A binder for this site has to cover a surface of mixed chemistry. On the target, a secretion system C-terminal sorting domain-containing protein from Cellulophaga, nonpolar side chains lie beside long charged ones on a set of strands, and a neighboring loop carries two adjacent leucines. Burying greasy groups is generally favorable, but polar groups that lose their water need new hydrogen-bond partners.

The target's sequence: MKKIYLILLMVFTFSLSGQELVENRANNTEITGFKLYPNPTFNDVVYITTKDNLKKNIQVYDLLGELVLQVNSHYKELNISKLDAGVYIVQVTENNKTTSRKLVVK

The starting design, a 94-residue helical minibinder: SKKEEYLAGSSYYFGRYLQIAADIRERAKDFPLLKRQAESVIKSHFRALMAAVDNDITDPDEMDKVLEKMKKLIEELEAFQAFVKAASEALAAQ

A model of the two together, with the target as the first chain:
Amino acid sequence: MKKIYLILLMVFTFSLSGQELVENRANNTEITGFKLYPNPTFNDVVYITTKDNLKKNIQVYDLLGELVLQVNSHYKELNISKLDAGVYIVQVTENNKTTSRKLVVK
Amino acid sequence: SKKEEYLAGSSYYFGRYLQIAADIRERAKDFPLLKRQAESVIKSHFRALMAAVDNDITDPDEMDKVLEKMKKLIEELEAFQAFVKAASEALAAQ
Repeated sequence: MKKIYLILLMVFTFSLSGQELVENRANNTEITGFKLYPNPTFNDVVYITTKDNLKKNIQVYDLLGELVLQVNSHYKELNISKLDAGVYIVQVTENNKTTSRKLVVK
Repeated sequence: SKKEEYLAGSSYYFGRYLQIAADIRERAKDFPLLKRQAESVIKSHFRALMAAVDNDITDPDEMDKVLEKMKKLIEELEAFQAFVKAASEALAAQ
């Protein structure tokens, strides 16, 4: 069978339904007392605070899910001056707990 | 609280999005047509997730509707991930 027909068949079969997944909300994986503010922001600095305020790994992802900012810090201030206006996912890891939030940069 | 459960649920689906998008990008990287299609689908699902999520939402019924919409978007992205896996393997074999 020609490779072109294989590709076309795969494109046409893309509508296969996804697998049914049981929703798993493991609240014990979220960072206690997590706050990200201001959000939306039009400043070059946002604040990330948690109950324990330990060292955090902060990762910011763009619309392709690509990492565009990574900081490892225990300070509450996060410098976002490198980010263009847009919407991002901020993923923070503290003491093996992970929280992800929508961030709106204006 | 309900708000805490909503934020935790949306956080879970954001994490799932990042994992799936990374896998799709890796599988499609060597096949230019598949890569272009993958980037389009990843972007459209990102925009749909961001349009659905409201950090300031207060109505519990709206929270459940948002989480259900995020779940469906992730399921669609998982179906596309399966397609990309199959397509990339077929292209590599032929």

Every structure and effect described here comes from computational prediction, and none has been confirmed by experiment. Each step mutates the best design so far, called the incumbent, and is judged against it.

The first step is F14W, in the binder's first helix, where Phe14 rests against the target's Ile89, Ser100, Arg101 and Lys102. The variant's predicted affinity is far lower than the incumbent's. Of those partners Trp14 keeps only Ile89, the binder shifts, and its Val53 stops packing against the target's Lys102. The double ring is probably too bulky for this spot.

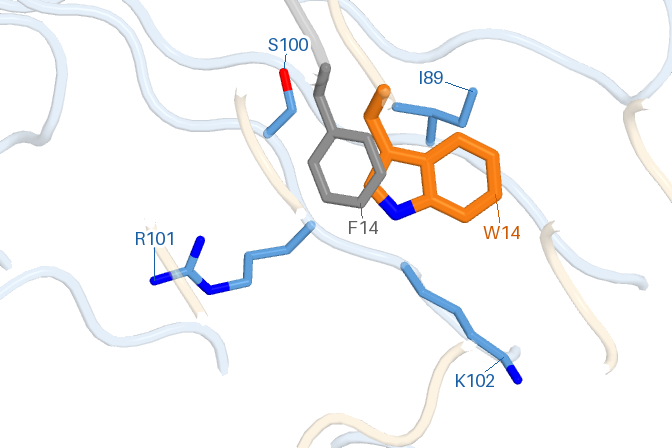
F14W beside the target's Ile89, Ser100, Arg101 and Lys102, with the old side chain in gray, the new one in orange and target residues in blue. These views use one predicted model apiece and draw its polar contacts as dashes; the text goes by what most predictions agree on, which may be fewer bonds.

The next step, F14M, replaces the same phenylalanine, with the same target neighbors. In the model, this makes the design bind better, and it becomes the incumbent. Met14 touches the very residues that Phe14 did, so the contacts alone do not explain the gain. A flexible, unbranched side chain may settle among them more comfortably than either rigid aromatic group.

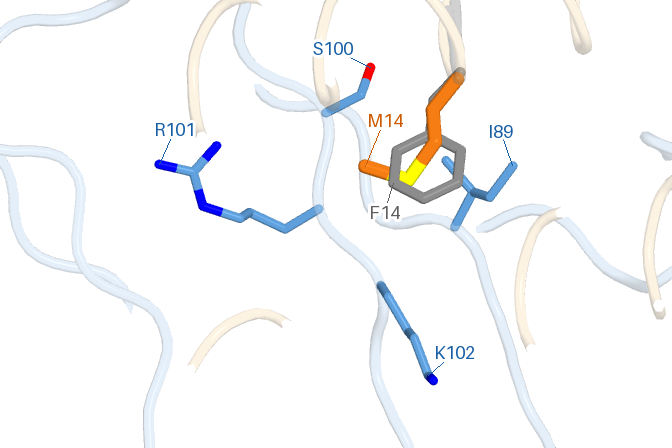
F14M among the target's Ile89, Ser100, Arg101 and Lys102.

E4H and D56L come together, replacing the binder's Glu4 in the first helix and Asp56 in a loop, neither of which has a lasting contact with the target. The pair is expected to leave binding about as it is, and is not kept. His4 and Leu56 find no steady partner either, which probably explains why losing two negative charges matters so little.

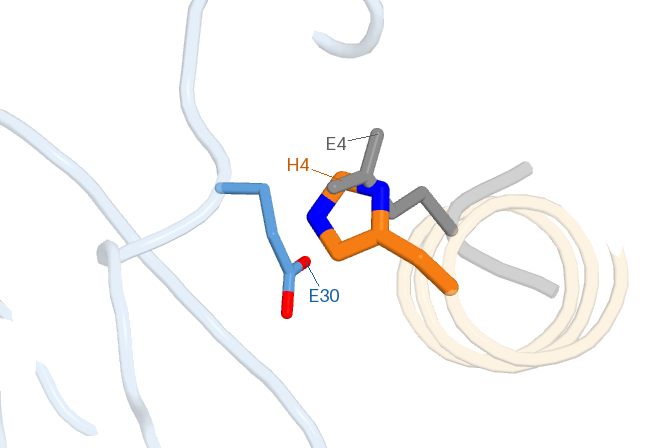
E4H, shown with the target's Glu30.

E4A then changes the binder's unengaged Glu4 alone. Computed affinity seems much the same as that of the incumbent, which stays. Ala4 also makes no stable contact, suggesting that the interface is largely indifferent to size and charge here.

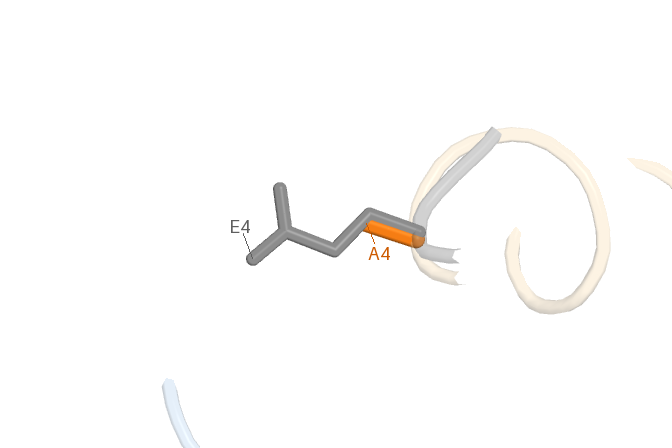
E4A, with the old binder laid onto the new pose and no target residue near enough to draw.

The following step combines A8L in the first helix with K43H in the second. The binder's Ala8 touches the target's Glu30, while its Lys43 lies against the target's Leu63 and Leu64. Together the mutations make the design bind worse in the model, and both are dropped. Leu8 and His43 keep those partners, but the pose moves. The binder's Tyr17 loses its hydrogen bond to the target's Leu63 backbone, and the binder's Arg25 and Glu39 come away from the target's Glu66 and Leu64, respectively. Either new shape could be nudging the helices off the leucine loop, and this step cannot say which.

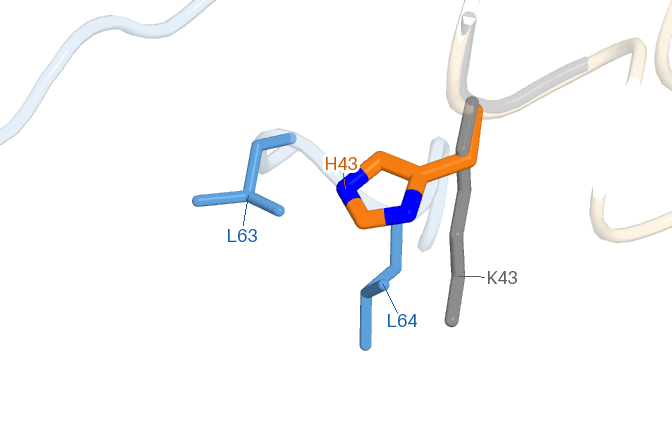
K43H beside the target's Leu63 and Leu64, with the old binder laid onto the new pose.

M50L alters the second helix, where Met50 nestles against the target's Val87, Ile89 and Lys102 and hydrogen-bonds to that lysine through its own backbone. The mutation is expected to weaken binding, so methionine stays. Leu50 retains the backbone bond and both nonpolar partners but no longer packs against Lys102. Leucine is similarly greasy but shorter and branched, and it probably cannot span the whole patch.

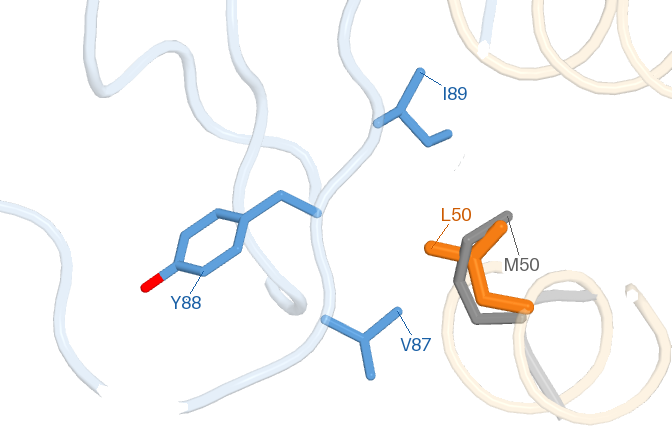
M50L with the target's Val87, Tyr88 and Ile89, the old binder overlaid on the new pose.

E5D shortens the first helix's Glu5, which only grazes the target's Arg25. Compared with the incumbent's, the variant's predicted affinity is about the same, and it is set aside. Asp5 forms a hydrogen bond to the target's Asn27. At the edge of an interface, such a bond may do little more than replace one with water.

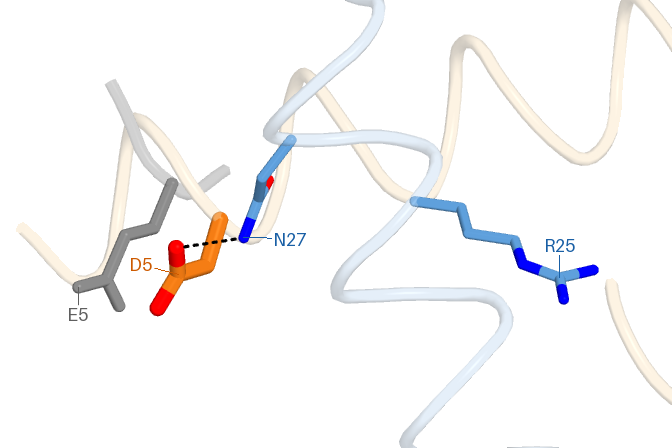
E5D near the target's Arg25 and Asn27.

N55W changes a binder loop residue, Asn55, that hydrogen-bonds to the backbone of the target's Lys102. As modelled, the design binds no differently to speak of, and the incumbent stands. Trp55 gives up that bond and leans on the target's Arg101, while the binder's Leu7 loses touch with the same arginine. The gain and the losses plausibly cancel.

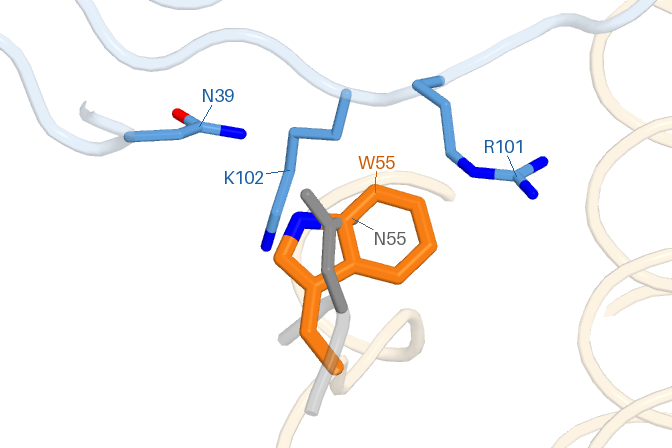
N55W with the target's Asn39, Arg101 and Lys102.

V66A trims Val66, a residue of the third helix with no persistent target contact. It is expected to improve binding, and joins Met14 in the incumbent. Ala66 does not engage the target either, and the binder's Met14 loses its contact with the target's Lys102, so the contacts offer no explanation. An adjustment in how the binder's helices fit together is one possibility.

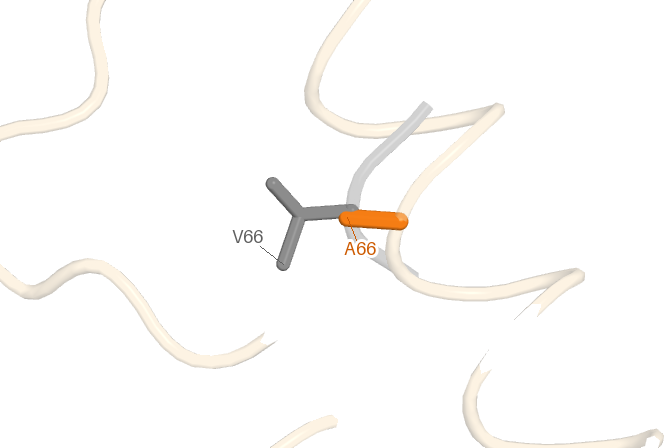
V66A, with no target residue close enough to be shown.

E75Q removes the charge from Glu75, also in the third helix and also without a regular partner on the target. Affinity appears about equal to the incumbent's in the prediction, and the mutation is not carried forward. Gln75 remains uninvolved, as might be expected of a side chain so similar in shape.

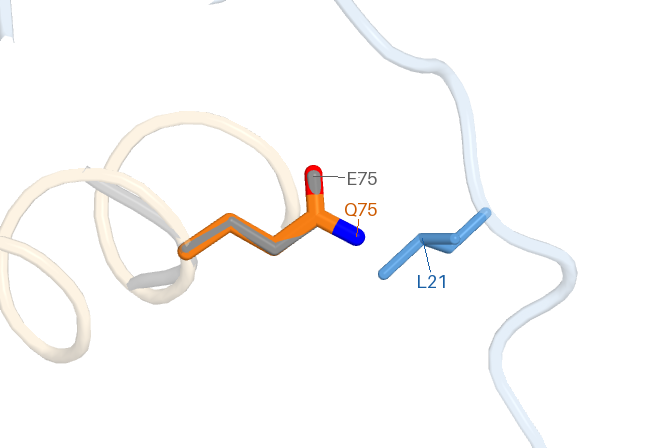
E75Q and the target's Leu21, with the old binder laid onto the new pose.

A8N puts a polar amide in place of the binder's Ala8, which sits against the target's Glu30. This leaves the design binding much as before in the model, so alanine is retained. Asn8 touches Glu30 without forming a hydrogen bond, and the binder's Met14 regains the target's Lys102. That contact has now disappeared without evident harm and returned without benefit, so it probably counts for little.

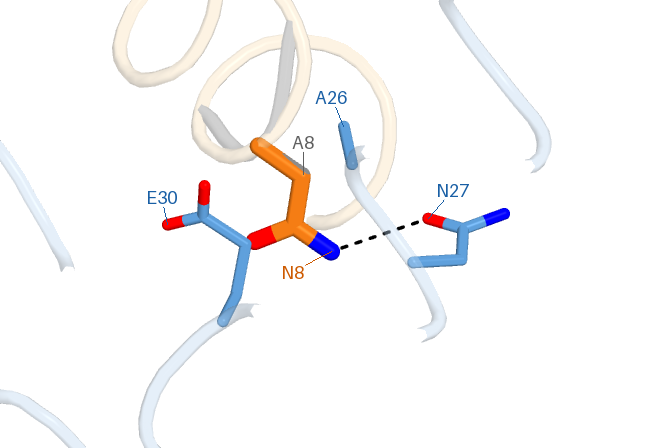
A8N near the target's Ala26, Asn27 and Glu30, the old binder overlaid on the new pose.

E39R and F46Y both fall in the second helix. The binder's Glu39 touches the target's Leu64, and its Phe46 bridges loop and strand, meeting the target's Asp62, Leu63, Val87 and Ile89. The pair is expected to weaken binding and is discarded. Arg39 still touches Leu64, while Tyr46 trades packing against Val87 for hydrogen bonds to the target's backbone at Val87 and Tyr88. The binder shifts, its Arg25 now resting on the target's Gly65 instead of Leu64, and its Met14 reaching the target's Lys102. Making room for the hydroxyl may cost more than the bonds return, but the charge reversal could equally be responsible.

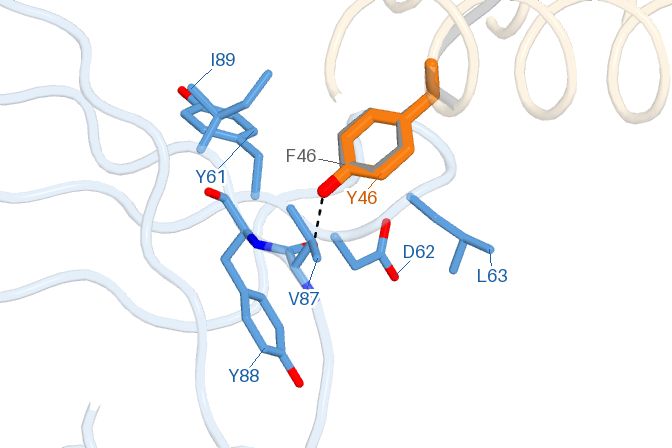
F46Y among the target's Tyr61, Asp62, Leu63, Val87, Tyr88 and Ile89, with the old binder laid onto the new pose.

S11L replaces the first helix's Ser11, which hydrogen-bonds to the target's Glu30 and Ser100 backbone and also packs against Ser100. The variant's computed affinity is lower than the incumbent's, so serine remains. Leu11 lies along the target's Thr98, Thr99 and Ser100 but can make neither bond. The pose changes, separating the binder's Ala8, Met14 and Tyr17 from the target's Glu30, Arg101 and Ile89, respectively. Extra nonpolar contact apparently cannot substitute for a well-placed hydroxyl.

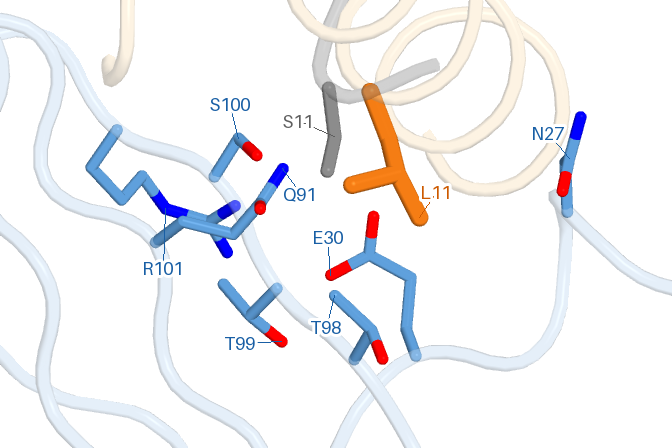
S11L with the target's Asn27, Glu30, Gln91 and the stretch from Thr98 to Arg101.

S11N exchanges that same hydroxyl, bonded to the target's Glu30 and Ser100, for an amide. The mutation makes the design bind worse in the prediction and is not adopted. Asn11 bonds to the target's Glu30 and Arg101 and still touches Ser100, but the backbone bond is gone. The binder moves, and its Ala8 again leaves Glu30. Polarity alone seems insufficient, since both leucine and asparagine outsize serine and forfeit the bond to the strand's backbone.

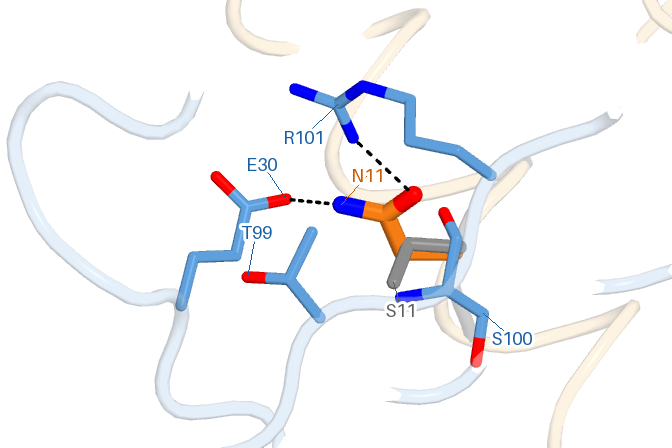
S11N beside the target's Glu30, Thr99, Ser100 and Arg101, the old binder overlaid on the new pose.

M50Y returns to the binder's Met50 and its seat on the target's Val87, Ile89 and Lys102. It is expected to weaken binding greatly, and the incumbent holds. Tyr50 keeps Val87 and Lys102, reaches the target's Val104 and hydrogen-bonds to the target's backbone at Tyr88 and Leu103. However, it loses Ile89, and the binder's Phe46 parts from the target's Asp62. Leucine and tyrosine each abandon a different piece of methionine's patch, which suggests that fitting all of it matters more than adding contacts nearby.

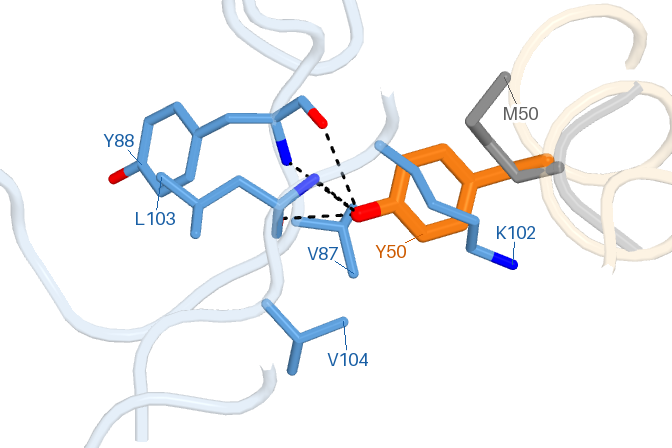
M50Y with the target's Val87, Tyr88, Lys102, Leu103 and Val104, the old binder laid onto the new pose.

I42L is paired with I57P. The binder's Ile42, in the second helix, touches the target's Leu64, whereas its loop residue Ile57 has no steady target partner. Predicted affinity is higher than the incumbent's, and both mutations are carried forward. Leu42 still meets Leu64, and Pro57 stays unengaged. Elsewhere the binder's Asn55 gains contact with the target's Arg101, and its Tyr17 loses the target's Ile89. Leucine may fit its neighbor better, or proline may stiffen the binder's loop, but neither can be credited alone.

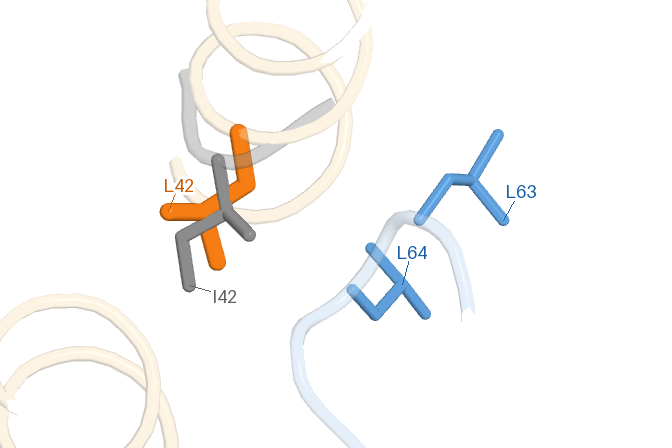
I42L beside the target's Leu63 and Leu64.

S11T adds a methyl group to the binder's Ser11, the hydrogen-bond partner of the target's Glu30 and Ser100. In the model the design binds about as well as before, and the incumbent is unchanged. Thr11 preserves both bonds and also touches the target's Thr99, though the binder's Ala8 and Val53 no longer pack against the target's Glu30 and Lys102, respectively. This supports the inference that the position needs a small hydroxyl-bearing side chain able to reach the Ser100 backbone.

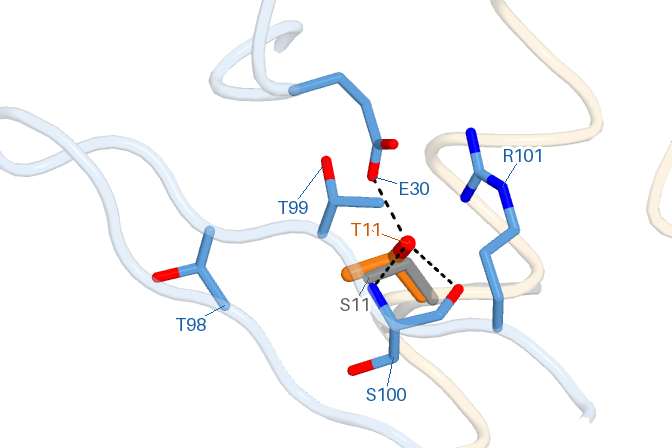
S11T with the target's Glu30, Thr98, Thr99, Ser100 and Arg101, the old binder overlaid on the new pose.

The best design of the series carries F14M, I42L, I57P and V66A. It is predicted to bind far better than the starting design, and its interface is modelled with confidence.

Its sequence: SKKEEYLAGSSYYMGRYLQIAADIRERAKDFPLLKRQAESVLKSHFRALMAAVDNDPTDPDEMDKALEKMKKLIEELEAFQAFVKAASEALAAQ

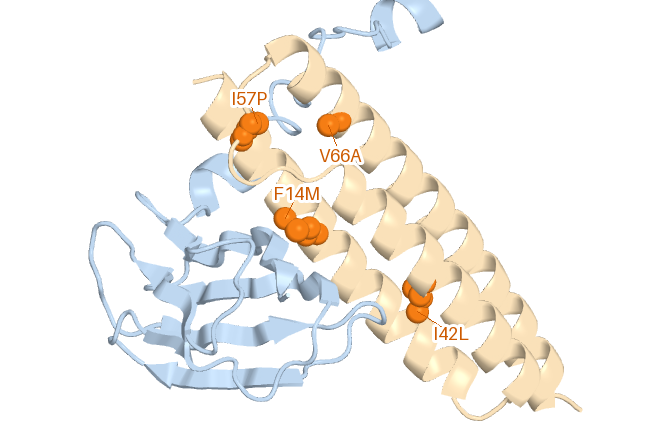
The whole final complex, with the target in pale blue, the binder in pale orange and side chains that differ from the start as orange spheres.

For this target, the predictions favor flexible nonpolar side chains over the strands around its Ile89, with methionine at binder positions 14 and 50. At binder position 11 they favor serine or threonine, bonded to the target's Glu30 and Ser100 backbone. In the best design, the target's leucine loop is covered by the binder's Leu18, Glu39, Leu42, Lys43 and Phe46, with the binder's Tyr17 and Arg25 bonding to its backbone, although none of these is varied alone. Away from the interface, the binder's Ala66 is favored, as is Pro57 in company with Leu42.

The predictions argue most strongly against tryptophan at binder position 14 and tyrosine at 50, and also against leucine at 50, leucine or asparagine at 11, and the pairs A8L with K43H and E39R with F46Y. Every variant that shifts the pose fares worse, and new hydrogen bonds alone bring no predicted gain, so the favored side chains are those that fit while leaving the helices seated.